Side-chain replacements in a minibinder against 5-formyltetrahydrofolate cyclo-ligase

The target is a bacterial 5-formyltetrahydrofolate cyclo-ligase.

Target sequence: MTKKELRAAMRRRNLGMDAAERAEASRRIFGRAGRLEAFGAARTVGVFCSLPDEPDTAETLARWSAVKRIVVPRVEGDVMRFCEYDPQTLRPGAFGIAEPGPEAQTCDPSEIDLVIVPGTAFTAAGARCGRGRGYYDKYLSRPDVHAVKVGVCFAHQLVGELPAEPHDVAMDYIITD

Starting binder sequence: SYSLKKLVKKFKEIISNPEFQSKSSVEEKEKAFNEFIKNAKLTPNEYQILQFMLYLYLMEDGYEELMKQ

The predicted pose of the binder on its target:
Amino acid sequence: MTKKELRAAMRRRNLGMDAAERAEASRRIFGRAGRLEAFGAARTVGVFCSLPDEPDTAETLARWSAVKRIVVPRVEGDVMRFCEYDPQTLRPGAFGIAEPGPEAQTCDPSEIDLVIVPGTAFTAAGARCGRGRGYYDKYLSRPDVHAVKVGVCFAHQLVGELPAEPHDVAMDYIITD
Amino acid sequence: SYSLKKLVKKFKEIISNPEFQSKSSVEEKEKAFNEFIKNAKLTPNEYQILQFMLYLYLMEDGYEELMKQ
Repeated sequence: MTKKELRAAMRRRNLGMDAAERAEASRRIFGRAGRLEAFGAARTVGVFCSLPDEPDTAETLARWSAVKRIVVPRVEGDVMRFCEYDPQTLRPGAFGIAEPGPEAQTCDPSEIDLVIVPGTAFTAAGARCGRGRGYYDKYLSRPDVHAVKVGVCFAHQLVGELPAEPHDVAMDYIITD
Repeated sequence: SYSLKKLVKKFKEIISNPEFQSKSSVEEKEKAFNEFIKNAKLTPNEYQILQFMLYLYLMEDGYEELMKQ
């Protein structure tokens, strides 16, 4: 199975989850992520703003922001940056996709202690298949990024093996529901 | 509420409409699409899925595999 076929199959399956099923699975995922020793030690945590085919981060963003400094990604052309999370300025962009507004304060990459990383599929060894745009691989490979990398997915997205590519970045932890 | 199959069917109906197809820019297509779904009885999740389908259709490659349902 190619990465393209895998992405399509996982997208179809994830979009087929009903909202309650997705919410419950997502709560289990982030409950487990929140119990990591590395999470307890982290001051600054990067968390994505979920797409409909990803674990739902909306509740977790609000809950974790009470006890951690939360930063969220904004894509600017070919570059991804992390910016301060502010629920009052986090707004729907094109196609209703939430992202920080242009006024959001950019976070220095060296300040991020832990990053929650989305993906289409993961292996138990930490391999990740992303959406095909390379934003996380490019960001996480920066010499000034030292964050613990926590891949999150639904249990069915954990696969036995993935095709390797030269610039793929491995996760330190894989958390599923 | 809608199953994924029903959302795919609704999406195909909207993008096949001459009103939608007559738009020349991504922004105009997004506006036209949003007008088509504005008064539908959809949950917030179903709105998000339809908008995500439009994103895939206009901006990325994943649309065709998703529509094979």

All structures and effects on binding described here are computed predictions, not laboratory measurements.

1. Binding after the replacements L66Y and Q69E is predicted to be weaker, so the starting design remains the incumbent, the best design so far and the parent of the next mutant. Binder L66 lies against target R12 and L15, and tyrosine keeps these contacts while adding target R11. Binder E69 rests on target R12 as the glutamine does, without forming a salt bridge. Elsewhere, binder M59 gains a backbone hydrogen bond to target R133, and binder E65 leaves target A8. The larger ring may disturb the seating of the last helix.

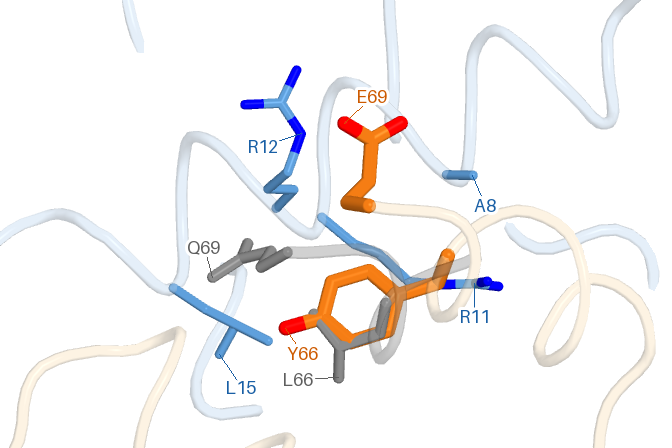
L66Y and Q69E near target A8, R11, R12 and L15, with old side chains in gray, new ones in orange and target residues in blue. Here and below, any dashes link polar atoms that lie close in one sampled model; a bond that most other predictions lack is treated as absent in the text.

2. As far as predicted binding goes, combining E30V with E60Y is severely detrimental. In the incumbent, E30 lies against target A94 and F95 and hydrogen-bonds to the F95 backbone, while binder E60 forms a salt bridge with target R133. The mutant cannot be placed reliably on the target. Valine cannot make that hydrogen bond, nor tyrosine that salt bridge, but their separate costs are unknown.

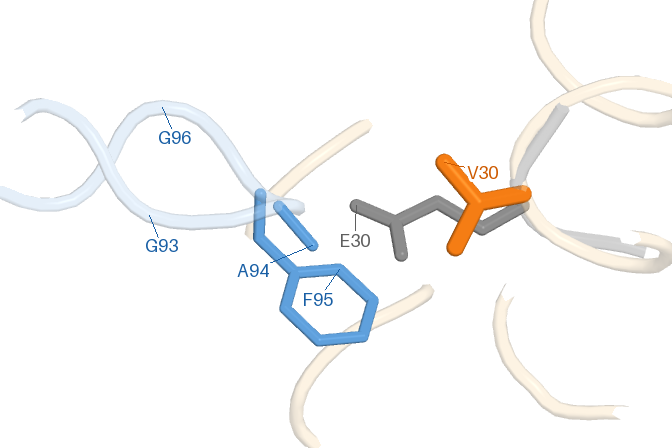
E30V beside target G93, A94, F95 and G96.

3. With Y2F and N45L in place, the binder is expected to hold the target more tightly, and this mutant becomes the incumbent. Binder Y2 has no stable partner, whereas F2 settles against target G16 and D18. Binder L45 touches target A19, as the asparagine does. Either the new ring contact or a better nonpolar match to the alanine could account for the gain.

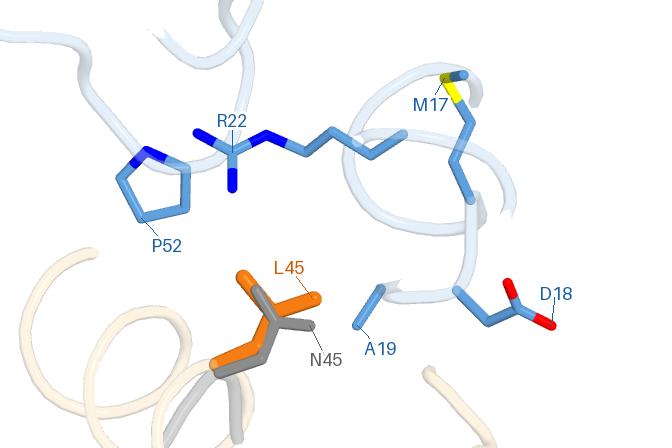
N45L with target M17, D18, A19, R22 and P52.

4. In the mutant carrying L45P and Q48I, the modelled interaction is weakened. Binder I48 meets target P52, which the glutamine only grazes, and binder E60 gains salt bridges to target R11 and R131. However, binder position 45 loses target A19, binder I49 loses target L15, and binder F2 leaves target G16 and D18. Proline restricts the backbone and may shift the start of the fourth helix at a cost the new contacts do not repay.

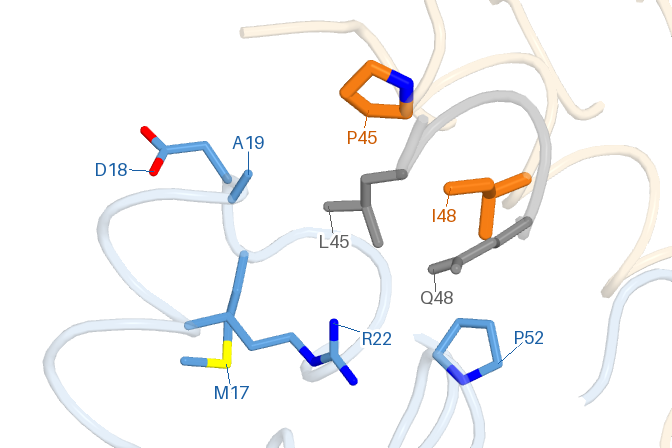
L45P and Q48I with target M17, D18, A19, R22 and P52.

5. The mutant with Y55L and L56E shows much poorer predicted binding. Binder Y55 spans target F95 and I97, but leucine reaches only F95, and binder M59 loses its own contact with that ring. Binder E56 stays against target R11 and adds a salt bridge to it. The charge pair apparently cannot make up for reduced packing around target F95, the loss of a nonpolar neighbour for R11, or both.

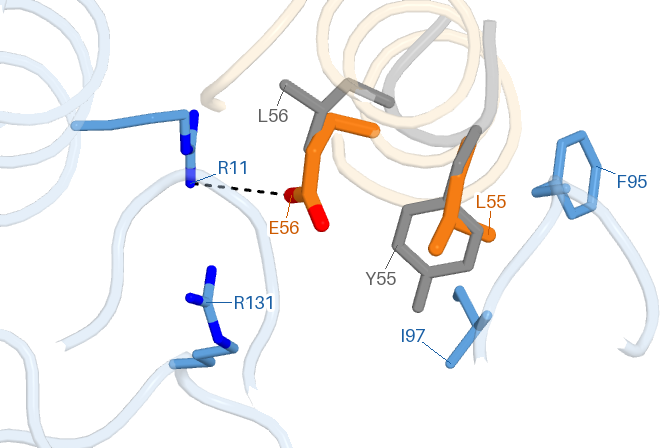
Y55L and L56E with target R11, F95, I97 and R131.

6. Predicted binding after E30Y and F52Y is weaker. Binder F52 sits among target R11, L15, L51, P52 and D53, and tyrosine keeps these neighbours while adding hydrogen bonds to target R11, D53 and R131. Binder Y30 still touches target F95 but gives up A94 and the bond to the F95 backbone. Binder D61 gains a salt bridge to target K4, while binder Q69 leaves target R12. The losses at position 30, or the cost of burying a hydroxyl at 52, may outweigh the added bonds.

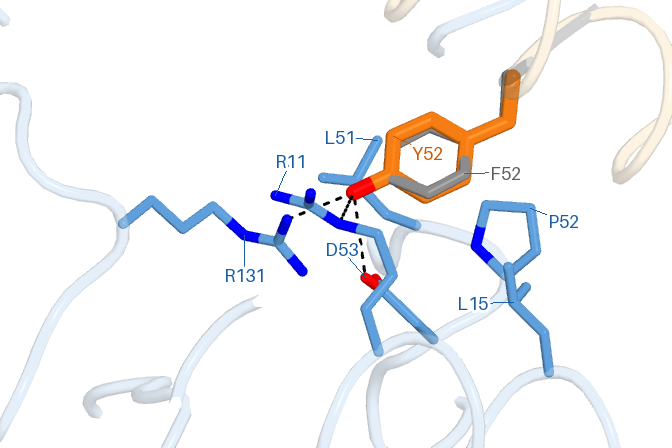
F52Y among target R11, L15, L51, P52, D53 and R131.

7. For binding to the target, the pair L54Y and L66Y is predicted to be highly detrimental. The incumbent's L54 rests on target F95 and its L66 on target R12 and L15, but no dependable complex emerges for the mutant. Crowding by the larger rings is plausible. L66Y is also part of the weaker first mutant, although neither case isolates it.

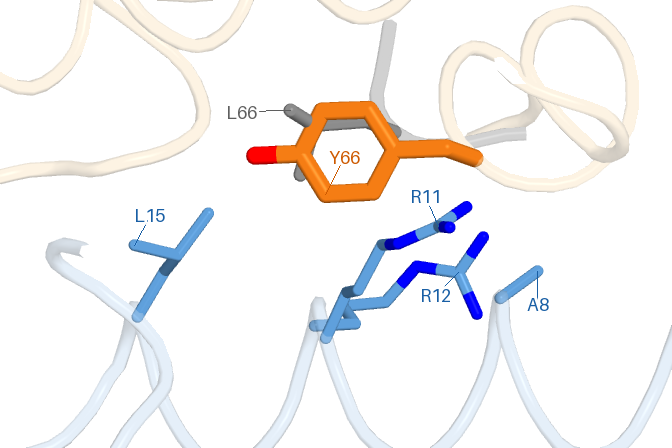
L66Y with target A8, R11, R12 and L15.

8. Once F2Y and Q69D are introduced, the binder is expected to bind more loosely. Binder Y2 exchanges packing against target G16 and D18 for hydrogen bonds to the backbone of target L15 and M17. Binder D69, shorter than glutamine, scarcely reaches target R12, although binder K68 gains a backbone hydrogen bond to that arginine. Lost packing at either end of the binder could be responsible.

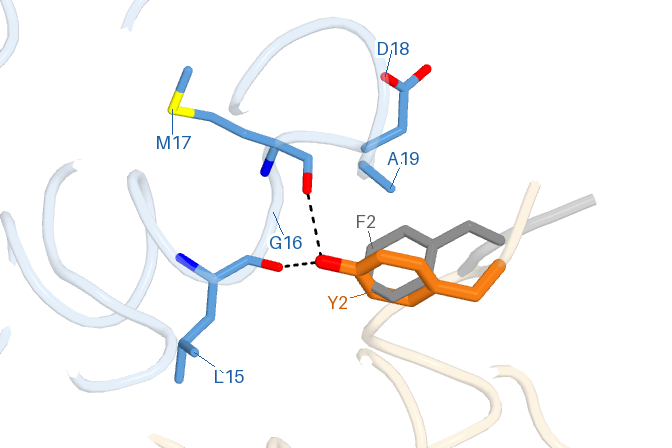
F2Y beside target L15, G16, M17, D18 and A19.

9. In the mutant with F2L and K68A, the predicted interaction is roughly preserved, and the incumbent is retained. Binder L2 lacks the phenylalanine's contacts with target G16 and D18, while binder position 68 only brushes target R12 as either lysine or alanine. This suggests that the ring at position 2 contributes little, and that N45L may matter more in the third mutant.

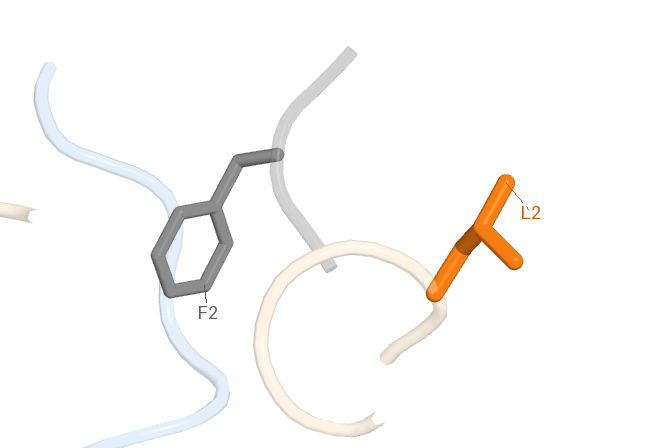
F2L, with the old binder laid onto the new pose and no target residue near enough to draw.

10. The mutant combining F2K and Y55P shows far poorer computed binding. The incumbent's F2 contacts target G16 and D18 and its Y55 covers target F95 and I97, but the mutant's placement is too uncertain to assign contacts. Given the tolerance of leucine at position 2, proline is the likelier cause, since it removes a large side chain and interrupts backbone hydrogen bonding within the fourth helix.

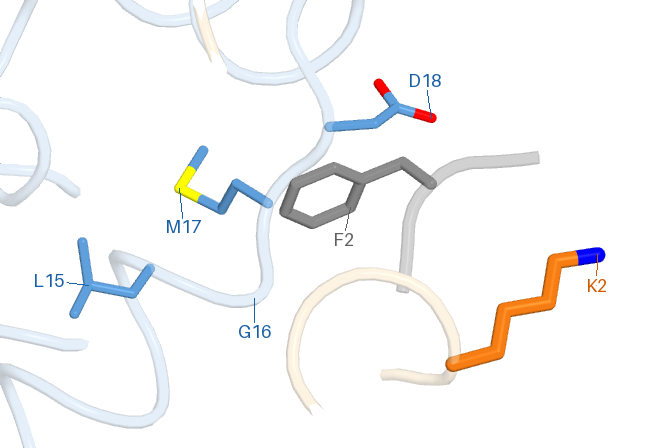
F2K, laid onto the earlier design's pose, with target L15, G16, M17 and D18.

11. Binding after Q51N and M59G is computed to be weaker. Binder Q51 and M59 both lie against target F95. The shorter asparagine only skims the ring, and glycine makes no lasting contact. Both replacements thus uncover the same phenylalanine, which probably explains the decline, though glycine may also loosen the helix.

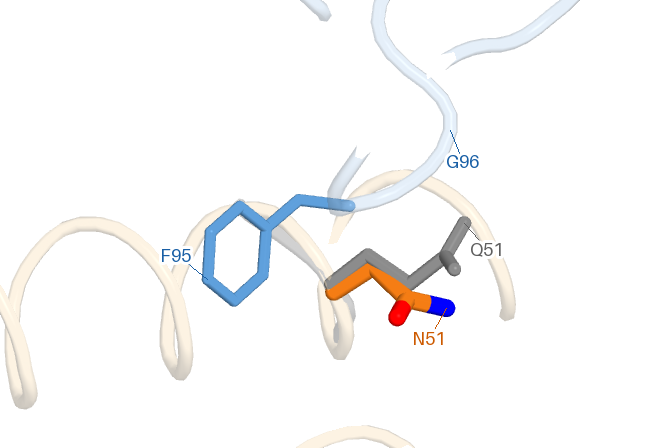
Q51N beside target F95 and G96.

12. In terms of predicted binding, L56Y together with E60D is strongly detrimental. In the incumbent, L56 lies along target R11 and E60 pairs with target R133, whereas the mutant has no well-defined binding position. Tyrosine may be too bulky beside R11, and aspartate may fall short of R133, but this pair alone cannot show whether either effect matters.

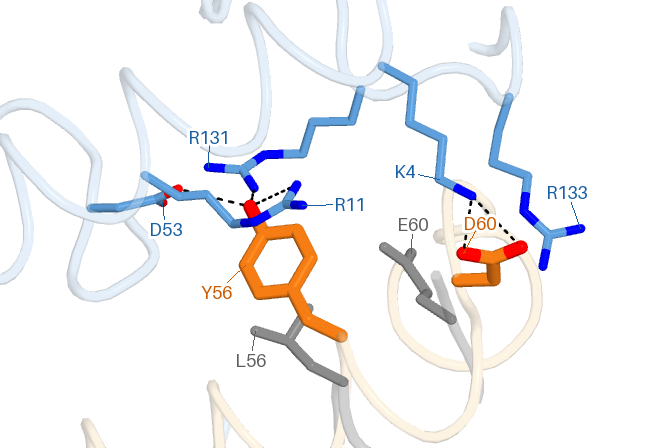
L56Y and E60D with target K4, R11, D53, R131 and R133.

13. With F52Q and D61S, the binder is predicted to hold the target far more loosely, and no reliable arrangement of the complex is found. Binder D61 is only marginally in contact with target K4 and R11, while binder F52 fills the space between target R11, L15, L51, P52 and D53. Exchanging that ring for a flexible, polar amide is therefore the more probable cause.

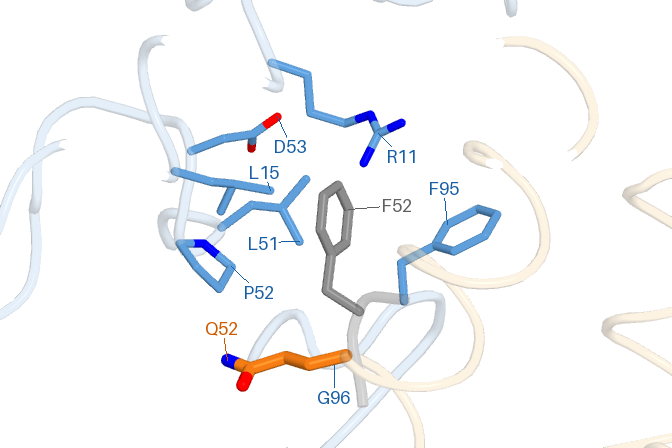
F52Q with target R11, L15, L51, P52, D53 and F95.

14. In the mutant bearing F2N and Y55R, the modelled interaction is about the same, and neither replacement is carried forward. Binder N2 loses target G16 and D18. Binder R55 keeps the tyrosine's contacts with target F95 and I97 and also reaches target L51. Its long side chain seems able to stand in for the ring, so reach may count for more than aromaticity here.

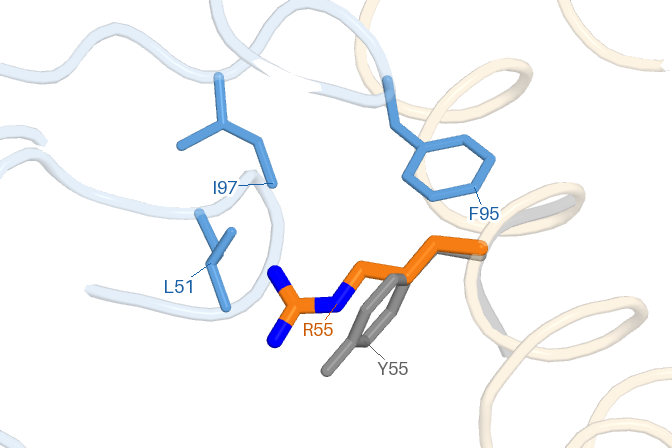
Y55R with target L51, F95 and I97.

15. The mutant with L45D and L56D shows much poorer predicted binding, with no trustworthy placement on the target. The incumbent's L45 touches target A19 and its L56 touches target R11. Aspartate offers little nonpolar surface and is costly to remove from water, so it may suit neither site. As in the fifth mutant, putting an acid beside an arginine does not guarantee a gain.

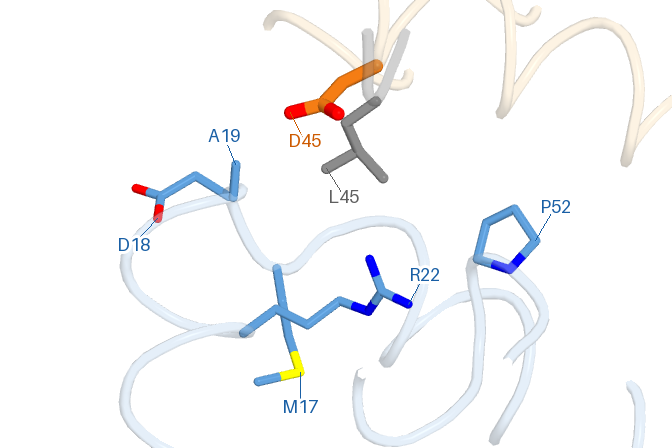
L45D with target M17, D18, A19, R22 and P52.

16. As far as modelled binding goes, F2I with F52W is very detrimental, and the geometry of the complex is left unresolved. Binder F2's contacts with target G16 and D18 appear dispensable in earlier mutants, which points to position 52. Tryptophan is probably too large for the space that phenylalanine occupies between target R11, L15 and the loop from L51 to D53.

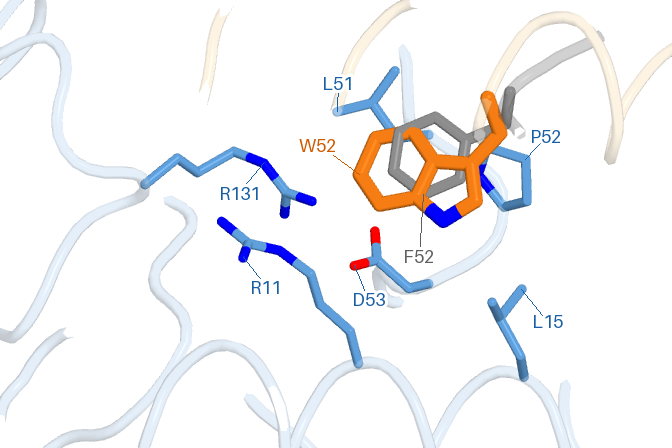
F52W among target R11, L15, L51, P52, D53 and R131.

17. Once V8I and E60D are introduced, the binder is expected to bind more tightly, and this mutant becomes the incumbent. Binder I8 just reaches target R12, where valine has no stable contact, and binder D60 gives up the salt bridge to target R133. Backbone hydrogen bonds appear between binder D61 and target R11 and between binder L66 and target R12, while that between binder E65 and R12 disappears. The gain may come from this reseating on the target helix. The salt bridge is evidently dispensable, making L56Y the likelier problem in the twelfth mutant.

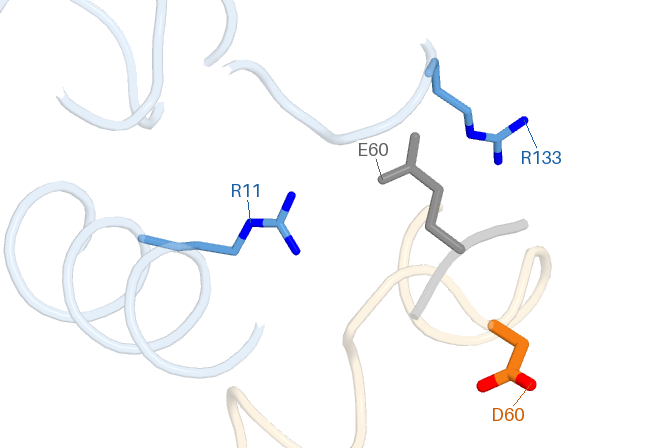
E60D with target R11 and R133.

18. In the mutant with F2K and L45R, the predicted interaction is strengthened, and both replacements are kept. The incumbent's F2 lies against target G16, M17 and D18, whereas K2 has no steady partner. Binder R45 retains the leucine's contact with target A19 and adds hydrogen bonds to the backbone of target N14, M17 and P52. Arginine is well suited to donating to backbone carbonyls, and these bonds probably supply the gain despite the nearby positive charge of target R22.

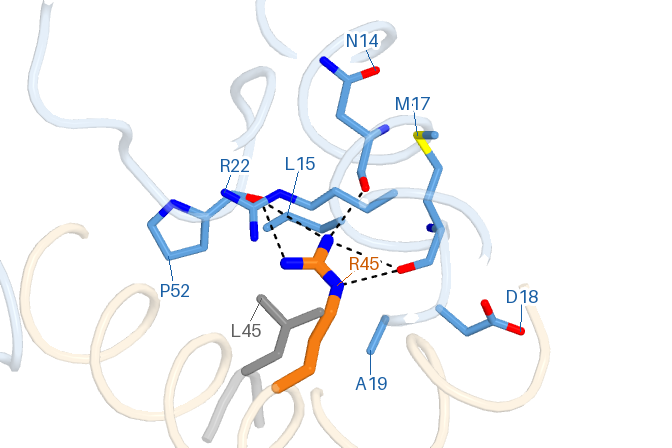
L45R with target N14, M17, A19, R22 and P52.

This last mutant is the best design overall. It differs from the start by Y2K, V8I, N45R and E60D, is predicted to bind far better, and has a confidently modelled interface.

Final binder sequence: SKSLKKLIKKFKEIISNPEFQSKSSVEEKEKAFNEFIKNAKLTPREYQILQFMLYLYLMDDGYEELMKQ

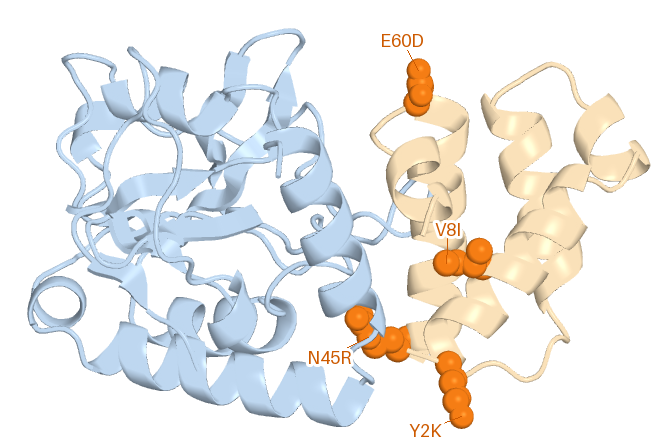
The final complex, with the target in pale blue, the binder in pale orange and side chains that differ from the start as orange spheres.

Because the replacements come in pairs, the preferences of single positions are inferences. The predictions favor a binder whose fourth helix carries most of the interface. At binder position 52 they favor phenylalanine, lodged between target R11, L15 and the L51 to D53 loop, over tyrosine, glutamine or tryptophan. They also favor enclosing target F95 with binder V26, E30, Q51, L54, Y55, L58 and M59, with E30 bonding to its backbone and a long side chain at 55, tyrosine or arginine, extending to target I97.

Along the target helix, the favored arrangement has binder L4, I49, L56 and L66 providing aliphatic packing over target R11, R12 and L15, supported by binder Q69 and by backbone hydrogen bonds involving binder D61, E65 and L66. Binder position 45 does best with an arginine that reaches the target backbone, while position 2 accepts varied side chains and position 60 needs no salt bridge. The predictions argue against proline in the fourth helix, shorter side chains around target F95, tyrosine in place of the interface leucines, and acids at binder positions 45 and 56. They tend to reward added polar bonds where the central packing is kept.